# Side-chain replacements in a minibinder for an Rrf2 family regulator

The target is an Rrf2 family transcriptional regulator from Nitrospinota.

Target sequence: MISQTSEYALRAVICLAQHPDELHTATKIAKLTKVPDPYLSKVLLMLAKHEVVTSKKGLHGGYGLAHSPDKITLWTIINAVDPIKHIKSCPLKLESHGTHLCRLHKRVNDSINMIAELFKTSTVAMILDQPTKSIPLCESKKE

Starting minibinder sequence: SRFLEGFKAILRAASGSDEYAELVRLSEGVLRNYNGDIKALYNRHSWAFKRIAKRIKDKNPALSAEIFSLLEELEQAYEAEQ

The predicted pose of the binder on its target:
């Protein structure tokens, strides 16, 4: 399962991708994404540090995407704020295992790799292009 | 700049029709925000215009082609700056 920090980062990036026509302040993004302001400010700083978003200071400043939505993977967003850890060698450091995982840790690591592959093959553009009645971050009105 | 003139032309072609309200809004955003930064223009805006150009290709192939032509020039300018 992904962390709360990763969830907030995904919401922020999707929000920016949906509204490319202007730069957005942290406060505006927080309102649109329903993320608490203090968390969102932290998330945006991490995303900017890893060049997922850019920021501009000043009266008309704010945040925007650093790359086109079709070039930003969900994997990139998640790893900018809370990197997923893989198991590459025996966590018990048993010498008989060397660099080989036992059956337990191999199964765990295979599962992590499957999740990682899903995120590496999912772009922001694909999320926005999916045909669905549930538009990302938007309330659907039924009238 | 030639990109501003291109986006102004798209804005004029899309104006007056509710069908193209998103294209109008995006074009106005470019005209409001562009300051000569090709990288920012490409990274923040090009994908949204490309998406619309694909969507309208059957109904308005001339406007679709105009958008694609402008985006191709933008991509070439972006690559030249890398």
């Amino acid at each position: 399962m992904i962390s709360q920090t990763s969830e907030y980062a995904l919401r922020a990036v999707i929000c920016l991708a949906q509204h490319p026509d202007e730069l957005h302040t942290a406060t505006k993004i927080a309102k649109l994404t329903k993320v608490p302001d203090p968390y969102l400010s932290k998330v945006l700083l991490m995303l900017a540090k890893h060049e997922v978003v850019t920021s501009k200071k000043g009266l008309h400043g704010g945040y925007g995407l650093a790359h086109s939505p079709d070039k930003i993977t969900l994997w990139t967003i998640i790893n900018a704020v809370d990197p997923i850890k893989h198991i590459k060698s025996c966590p018990l450091k048993l010498e008989s295992h060397g660099t080989h995982l036992c059956r337990l840790h191999k199964r765990v690591n295979d599962s992590i790799n499957m999740i990682a592959e899903l995120f590496k093959t999912s772009t922001v553009a694909m999320i926005l292009d999916q045909p669905t009645k549930s538009i990302p971050l938007c309330e659907s009105k039924k009238e | 700049s030639r990109f501003l003139e291109g986006f102004k032309a798209i804005l004029r072609a899309a104006s007056g029709s509710d069908e193209y309200a998103e294209l109008v809004r995006l074009s106005e955003g470019v005209l409001r925000n562009y300051n000569g930064d090709i990288k920012a223009l490409y990274n923040r805006h090009s994908w949204a215009f490309k998406r619309i150009a694909k969507r309208i290709k059957d109904k308005n192939p001339a406007l679709s082609a105009e958008i694609f032509s402008l985006l191709e020039e933008l991509e070439q300018a972006y690559e030249a700056e890398q």

All structures and effects on binding described here are computed estimates, and none has been tested by experiment.

(1) N43L is predicted to be an affinity-reducing change relative to the starting design, which serves as the current lead. Asn43, in helix 3 of the binder, donates a hydrogen bond to the backbone of target Ala66 and rests against Ala66 and His67. Leucine is similar in size, but its side chain cannot form hydrogen bonds, and the variant has no reliably modeled position on the target. The amide therefore seems to supply something that bulk alone does not.

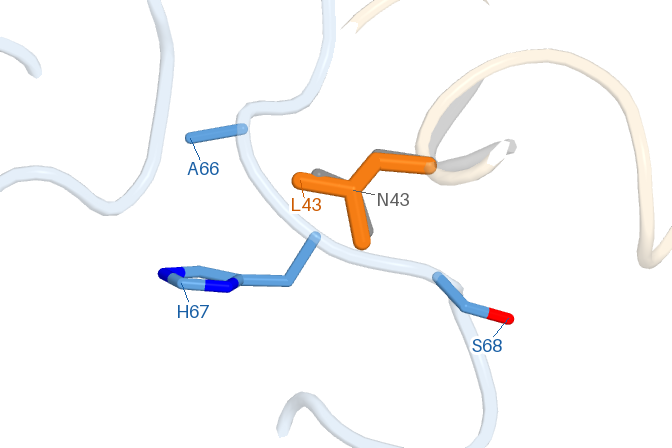
N43L beside target Ala66, His67 and Ser68, with the old side chain in gray, the new one in orange and the target residues in blue. These views use one predicted model apiece and draw its polar contacts as dashes; the description keeps to bonds found in a majority of the models.

(2) With R44K, the binder is predicted to underperform the current lead by a wide margin. Arg44 in helix 3 lies against target Leu23, whereas with lysine the placement of the binder becomes uncertain. Since both residues are positively charged, the difference probably lies in the longer reach of arginine or in its flat guanidinium group, which can cover a hydrophobic neighbor.

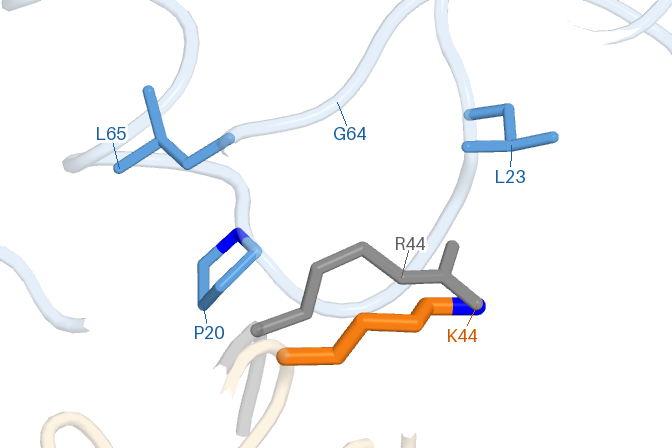
R44K with target Pro20, Leu23, Gly64 and Leu65.

(3) The R25K variant is expected to bind about as tightly as the current lead and is not carried forward. Arg25 in helix 2 only grazes target Asp21, while lysine makes fuller contact with it. Either residue puts a flexible, positively charged side chain near the carboxylate, which may explain why the exchange matters so little.

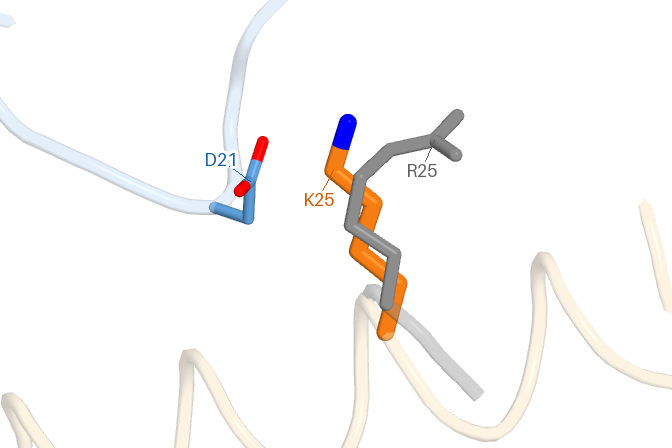
R25K next to target Asp21.

(4) For R25F, the computed verdict is a large loss. The light contact of binder Arg25 with target Asp21 gives way to a complex with no dependable geometry. A rigid, uncharged ring is a poor partner for aspartate, and both the lost charge and the altered shape may contribute.

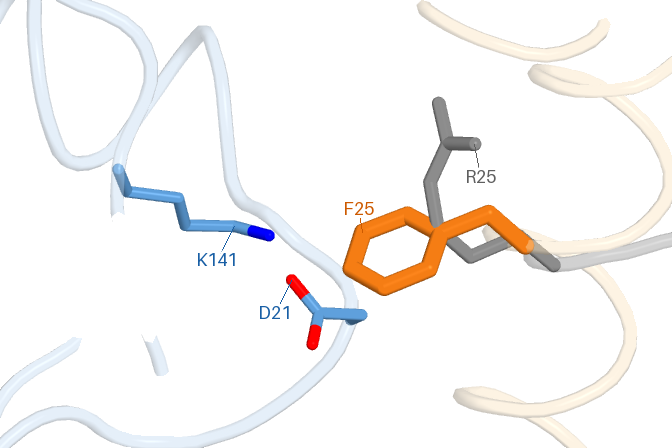
R25F with target Asp21 and Lys141.

(5) R25L is predicted to be unfavorable for binding. Leucine also removes the charge beside target Asp21, and again the binder finds no convincing placement. Because an aliphatic and an aromatic residue both lose ground while lysine holds level, binder position 25 appears to prefer a cationic, or at least polar, side chain.

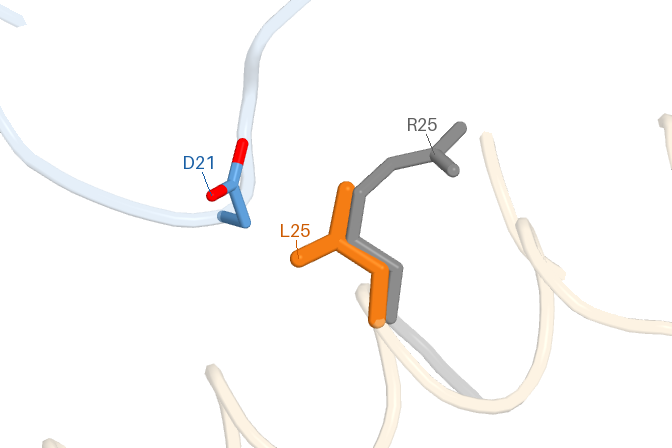
R25L next to target Asp21.

(6) The modeled effect of R44P on binding is strongly negative. The long binder side chain that covers target Leu23 is gone, and no well-defined complex emerges. Proline lacks the backbone NH needed for helical hydrogen bonding and may distort helix 3. Lysine is also very costly here, however, so the loss of arginine could be explanation enough.

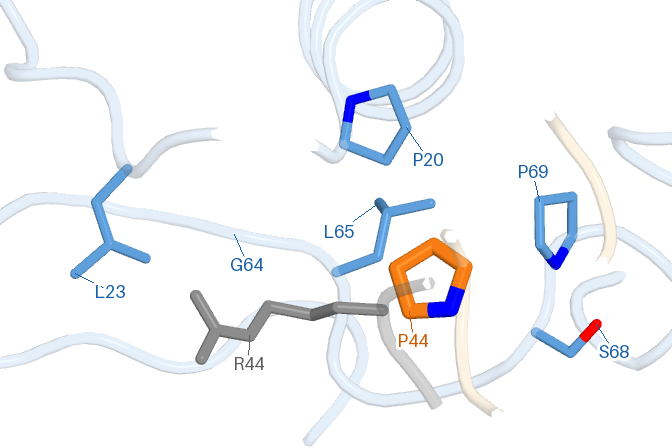
R44P with target Pro20, Leu23, Gly64, Leu65, Ser68 and Pro69.

(7) N43S is an affinity-reducing change in the modeled complex. Serine keeps binder position 43 polar, but the docking is too uncertain to show whether any contact with target Ala66 or His67 survives. Its short side chain may be unable to span the distance that asparagine bridges to the target backbone.

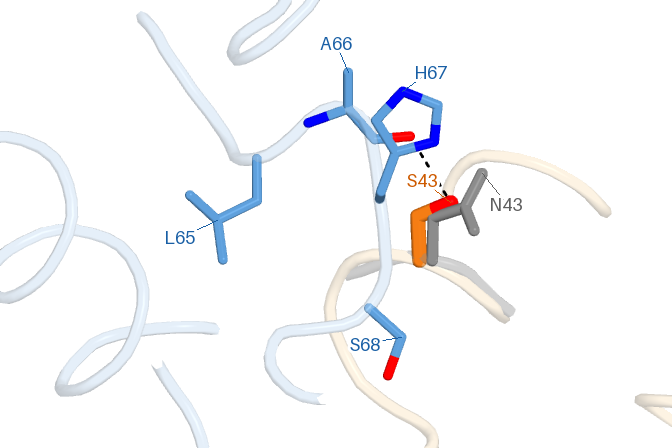
N43S beside target Leu65, Ala66, His67 and Ser68.

(8) With R32P, the binder is predicted to fall far short of the current lead. Arg32 makes only marginal contact with target Asp21, yet the variant cannot be placed on the target with any assurance. Proline probably disturbs helix 2, besides removing a positive charge near the aspartate.

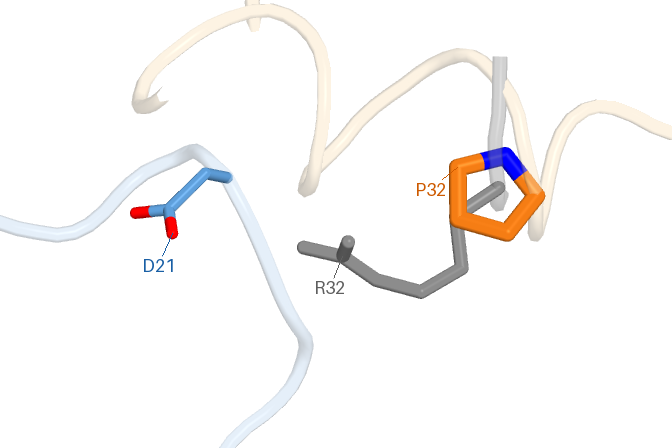
R32P near target Asp21, with the variant superimposed on the pose of the earlier design.

(9) The N60D variant is expected to bind about as tightly as the current lead, which stays unchanged. Neither residue at this binder loop position keeps a steady contact with the target. Elsewhere, binder Arg44 gains a hydrogen bond to the backbone of target Pro20, while binder Arg51 loses its hydrogen bond to the backbone of target Leu128 and its salt bridge with Asp129. These changes may offset one another, although the contacts do not reveal how the replacement brings them about.

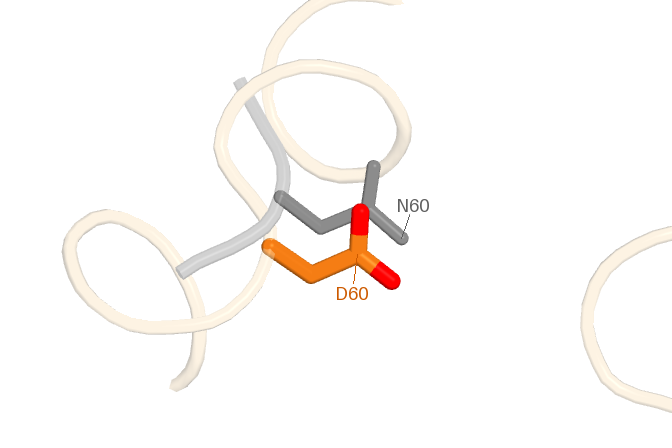
N60D in a binder loop, with no target residue close enough to be drawn.

(10) For G29P, the predicted verdict is a heavy loss. Gly29 in helix 2 just brushes target Asp21, and the variant has no trustworthy bound arrangement. The proline ring may bend the helix or crowd a spot where glycine, having no side chain, lets the target loop come close.

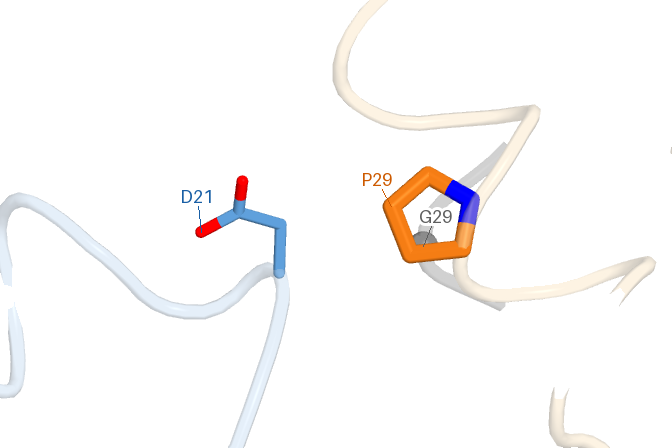
G29P next to target Asp21.

(11) N43T is computed to be unfavorable. The defined contacts of binder Asn43 with target Ala66 and His67 again give way to uncertain docking. Threonine carries its hydroxyl as close to the backbone as serine does, and its branched shape is not ideal in a helix. Polarity alone appears insufficient without the reach and geometry of asparagine.

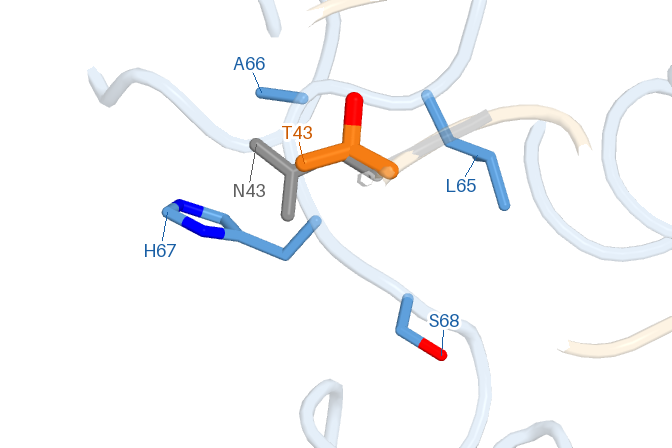
N43T beside target Leu65, Ala66, His67 and Ser68.

(12) The predicted effect of N33Q on binding is positive, and this variant becomes the current lead. Asn33 in helix 2 forms a hydrogen bond to the backbone of target Asp21. Glutamine keeps that bond and also settles against target Glu22, while binder Arg25 comes into fuller contact with Asp21. The extra methylene seems to improve the fit to this target loop while preserving the amide chemistry.

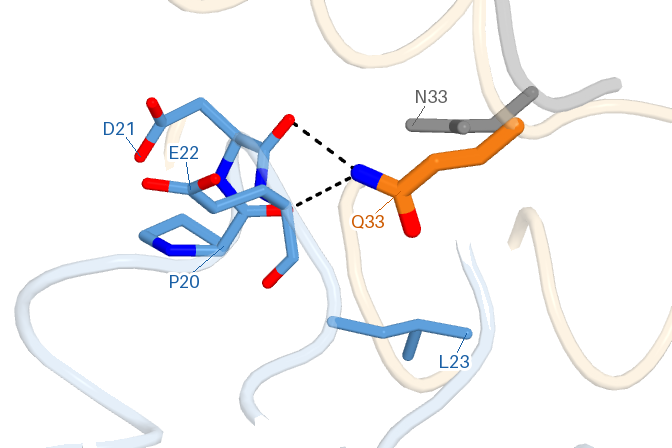
N33Q with target Pro20, Asp21, Glu22 and Leu23.

(13) N35D is predicted to be an affinity-enhancing change and joins N33Q in the current lead. Asn35, in a binder loop, scarcely reaches target Lys56, which lies on a strand. Aspartate has nearly the same shape but carries a negative charge, and it forms a salt bridge with that lysine. Turning a glancing contact into a charge pair is the likely source of the gain.

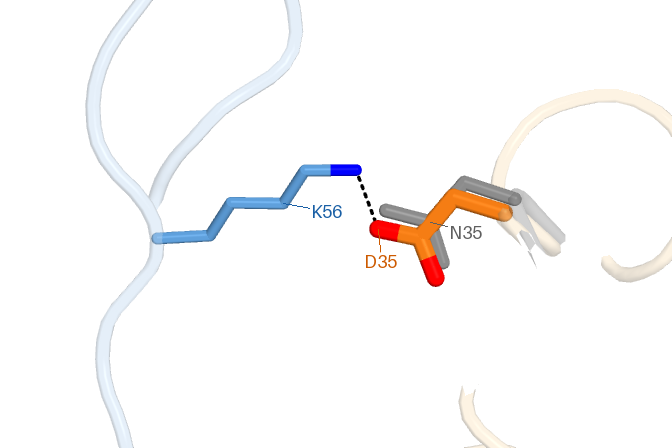
N35D next to target Lys56.

(14) With Q33R, the binder is expected to underperform the current lead severely. In that lead, binder Gln33 makes hydrogen bonds to the backbones of both target Pro20 and Asp21 and lies against Glu22. Arginine keeps the Asp21 bond and the Glu22 contact and extends to target Leu23, but it gives up the Pro20 bond. Neighboring binder Arg32 also loses a hydrogen bond that it makes to the Asp21 backbone in the lead. The added surface contact apparently cannot make up for the lost bonds, even with a positive charge beside an acidic loop.

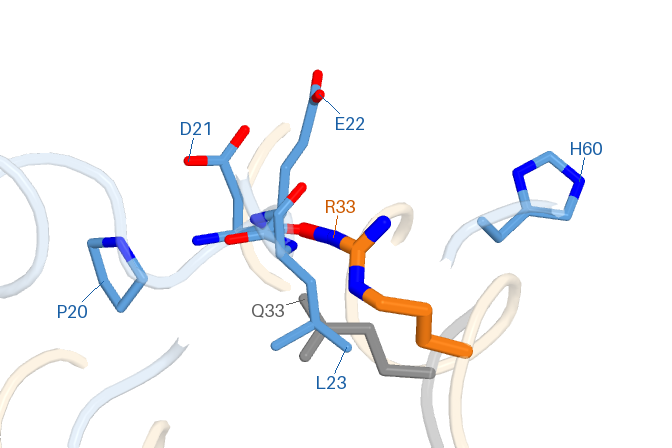
Q33R with target Pro20, Asp21, Glu22, Leu23 and His60.

(15) The N43K variant is predicted to bind far less tightly than the current lead. Lysine at binder position 43 loses the hydrogen bond to the backbone of target Ala66 and only skims Ala66, His67 and Ser68. Although it can donate hydrogen bonds, its long, flexible chain probably puts the donor in the wrong place for this closely fitted site.

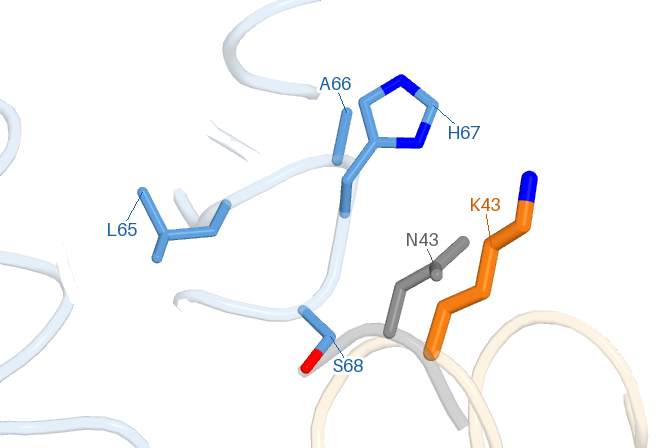
N43K beside target Leu65, Ala66, His67 and Ser68.

(16) For A48F, the computed verdict is a gain, and the replacement is carried forward with N33Q + N35D. Ala48 in helix 3 makes only slight contact with target Pro20, whereas phenylalanine nestles among target Ala17, Pro20, Pro69 and Leu128. Elsewhere, binder Asn43 gains a backbone-to-backbone hydrogen bond with target Ser68, and binder Gln33 loses its bond to Pro20. The ring most likely helps by burying a nonpolar patch that a methyl group is too small to cover.

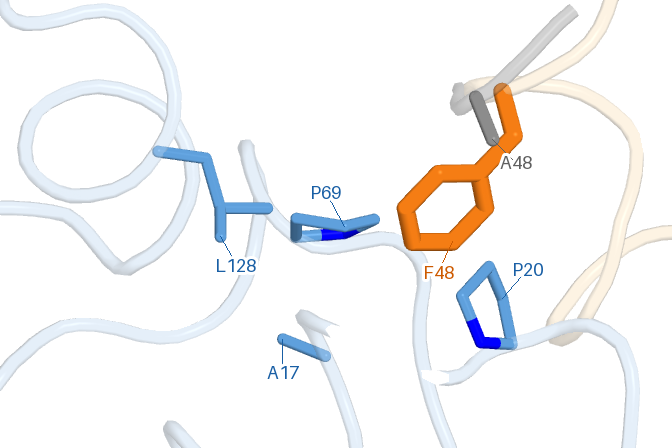
A48F with target Ala17, Pro20, Pro69 and Leu128.

(17) F48P is predicted to be unfavorable, so the lead keeps Phe48. Proline retains only the contact with target Pro20, and the binder shifts on the target. Binder Arg25 gains a salt bridge with target Glu22, binder Asn43 a hydrogen bond to the backbone of target Ser68, and binder Arg44 a backbone-to-backbone bond with target Asp21. In exchange, binder Leu26 leaves target Pro20, and binder Arg32 and Gln33 lose hydrogen bonds to target Asp21 and Lys56, respectively. The new polar contacts seem not to repay these losses, the vacated nonpolar patch and any strain that proline puts on helix 3.

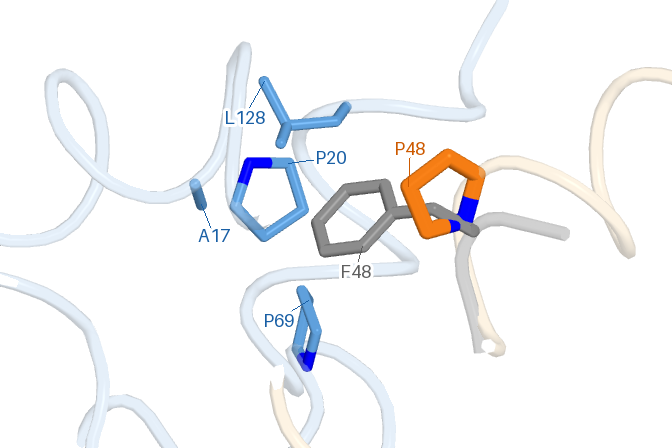
F48P with target Ala17, Pro20, Pro69 and Leu128.

(18) The modeled effect of N43H on binding is strongly negative. Histidine at binder position 43 still rests against target His67 and keeps the backbone-to-backbone bond with Ser68, but it loses both the hydrogen bond and the packing with Ala66. The ring apparently cannot present its donor where the smaller amide does. Together with the other replacements here, this points to the Ala66 interaction as the particular contribution of asparagine.

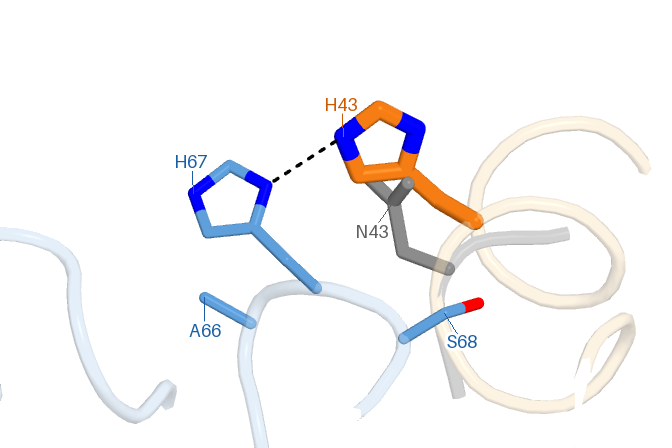
N43H beside target Ala66, His67 and Ser68.

The best design overall is N33Q + N35D + A48F. Its interface is modeled with confidence, and it is predicted to bind far better than the starting design.

Final sequence: SRFLEGFKAILRAASGSDEYAELVRLSEGVLRQYDGDIKALYNRHSWFFKRIAKRIKDKNPALSAEIFSLLEELEQAYEAEQ

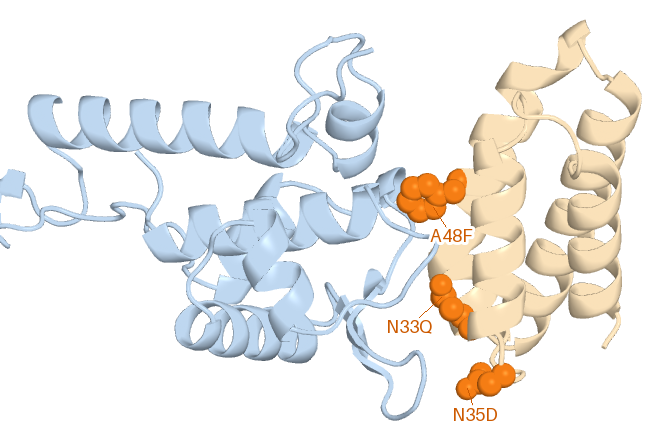
The whole final complex, with the target in pale blue, the binder in pale orange and the side chains changed by N33Q + N35D + A48F as orange spheres.

The predictions favor a binder that combines aromatic packing with closely fitted polar contacts. On helix 3, Phe48 covers the nonpolar patch formed by target Ala17, Pro20, Pro69 and Leu128. Beside it, binder Trp47 lies against target Pro69, Asp70, Ala125 and Leu128, binder Arg51 pairs with target Asp129, and Leu26 from helix 2 contacts target Pro20 and Asp21, although no variant tests these three positions directly. Binder position 43 favors asparagine, bonded to the backbone of target Ala66, over leucine, serine, threonine, lysine and histidine. Position 44 favors arginine against target Leu23, with even lysine a poor substitute.

Along helix 2 and the following loop, the predictions favor glutamine at binder position 33 and arginine at 32, both bonded to the backbone of target Asp21. Aspartate at 35 supplies the countercharge for target Lys56, which also bonds to the backbone of binder Gln33, and either arginine or lysine suits position 25. The modeled results argue against hydrophobic residues at 25, arginine at 33, and proline at the helical positions 29, 32, 44 and 48. They favor replacements that preserve the hydrogen bonds to the backbones of target Asp21 and Ala66 while adding reach, complementary charge or nonpolar bulk where the target has room for it.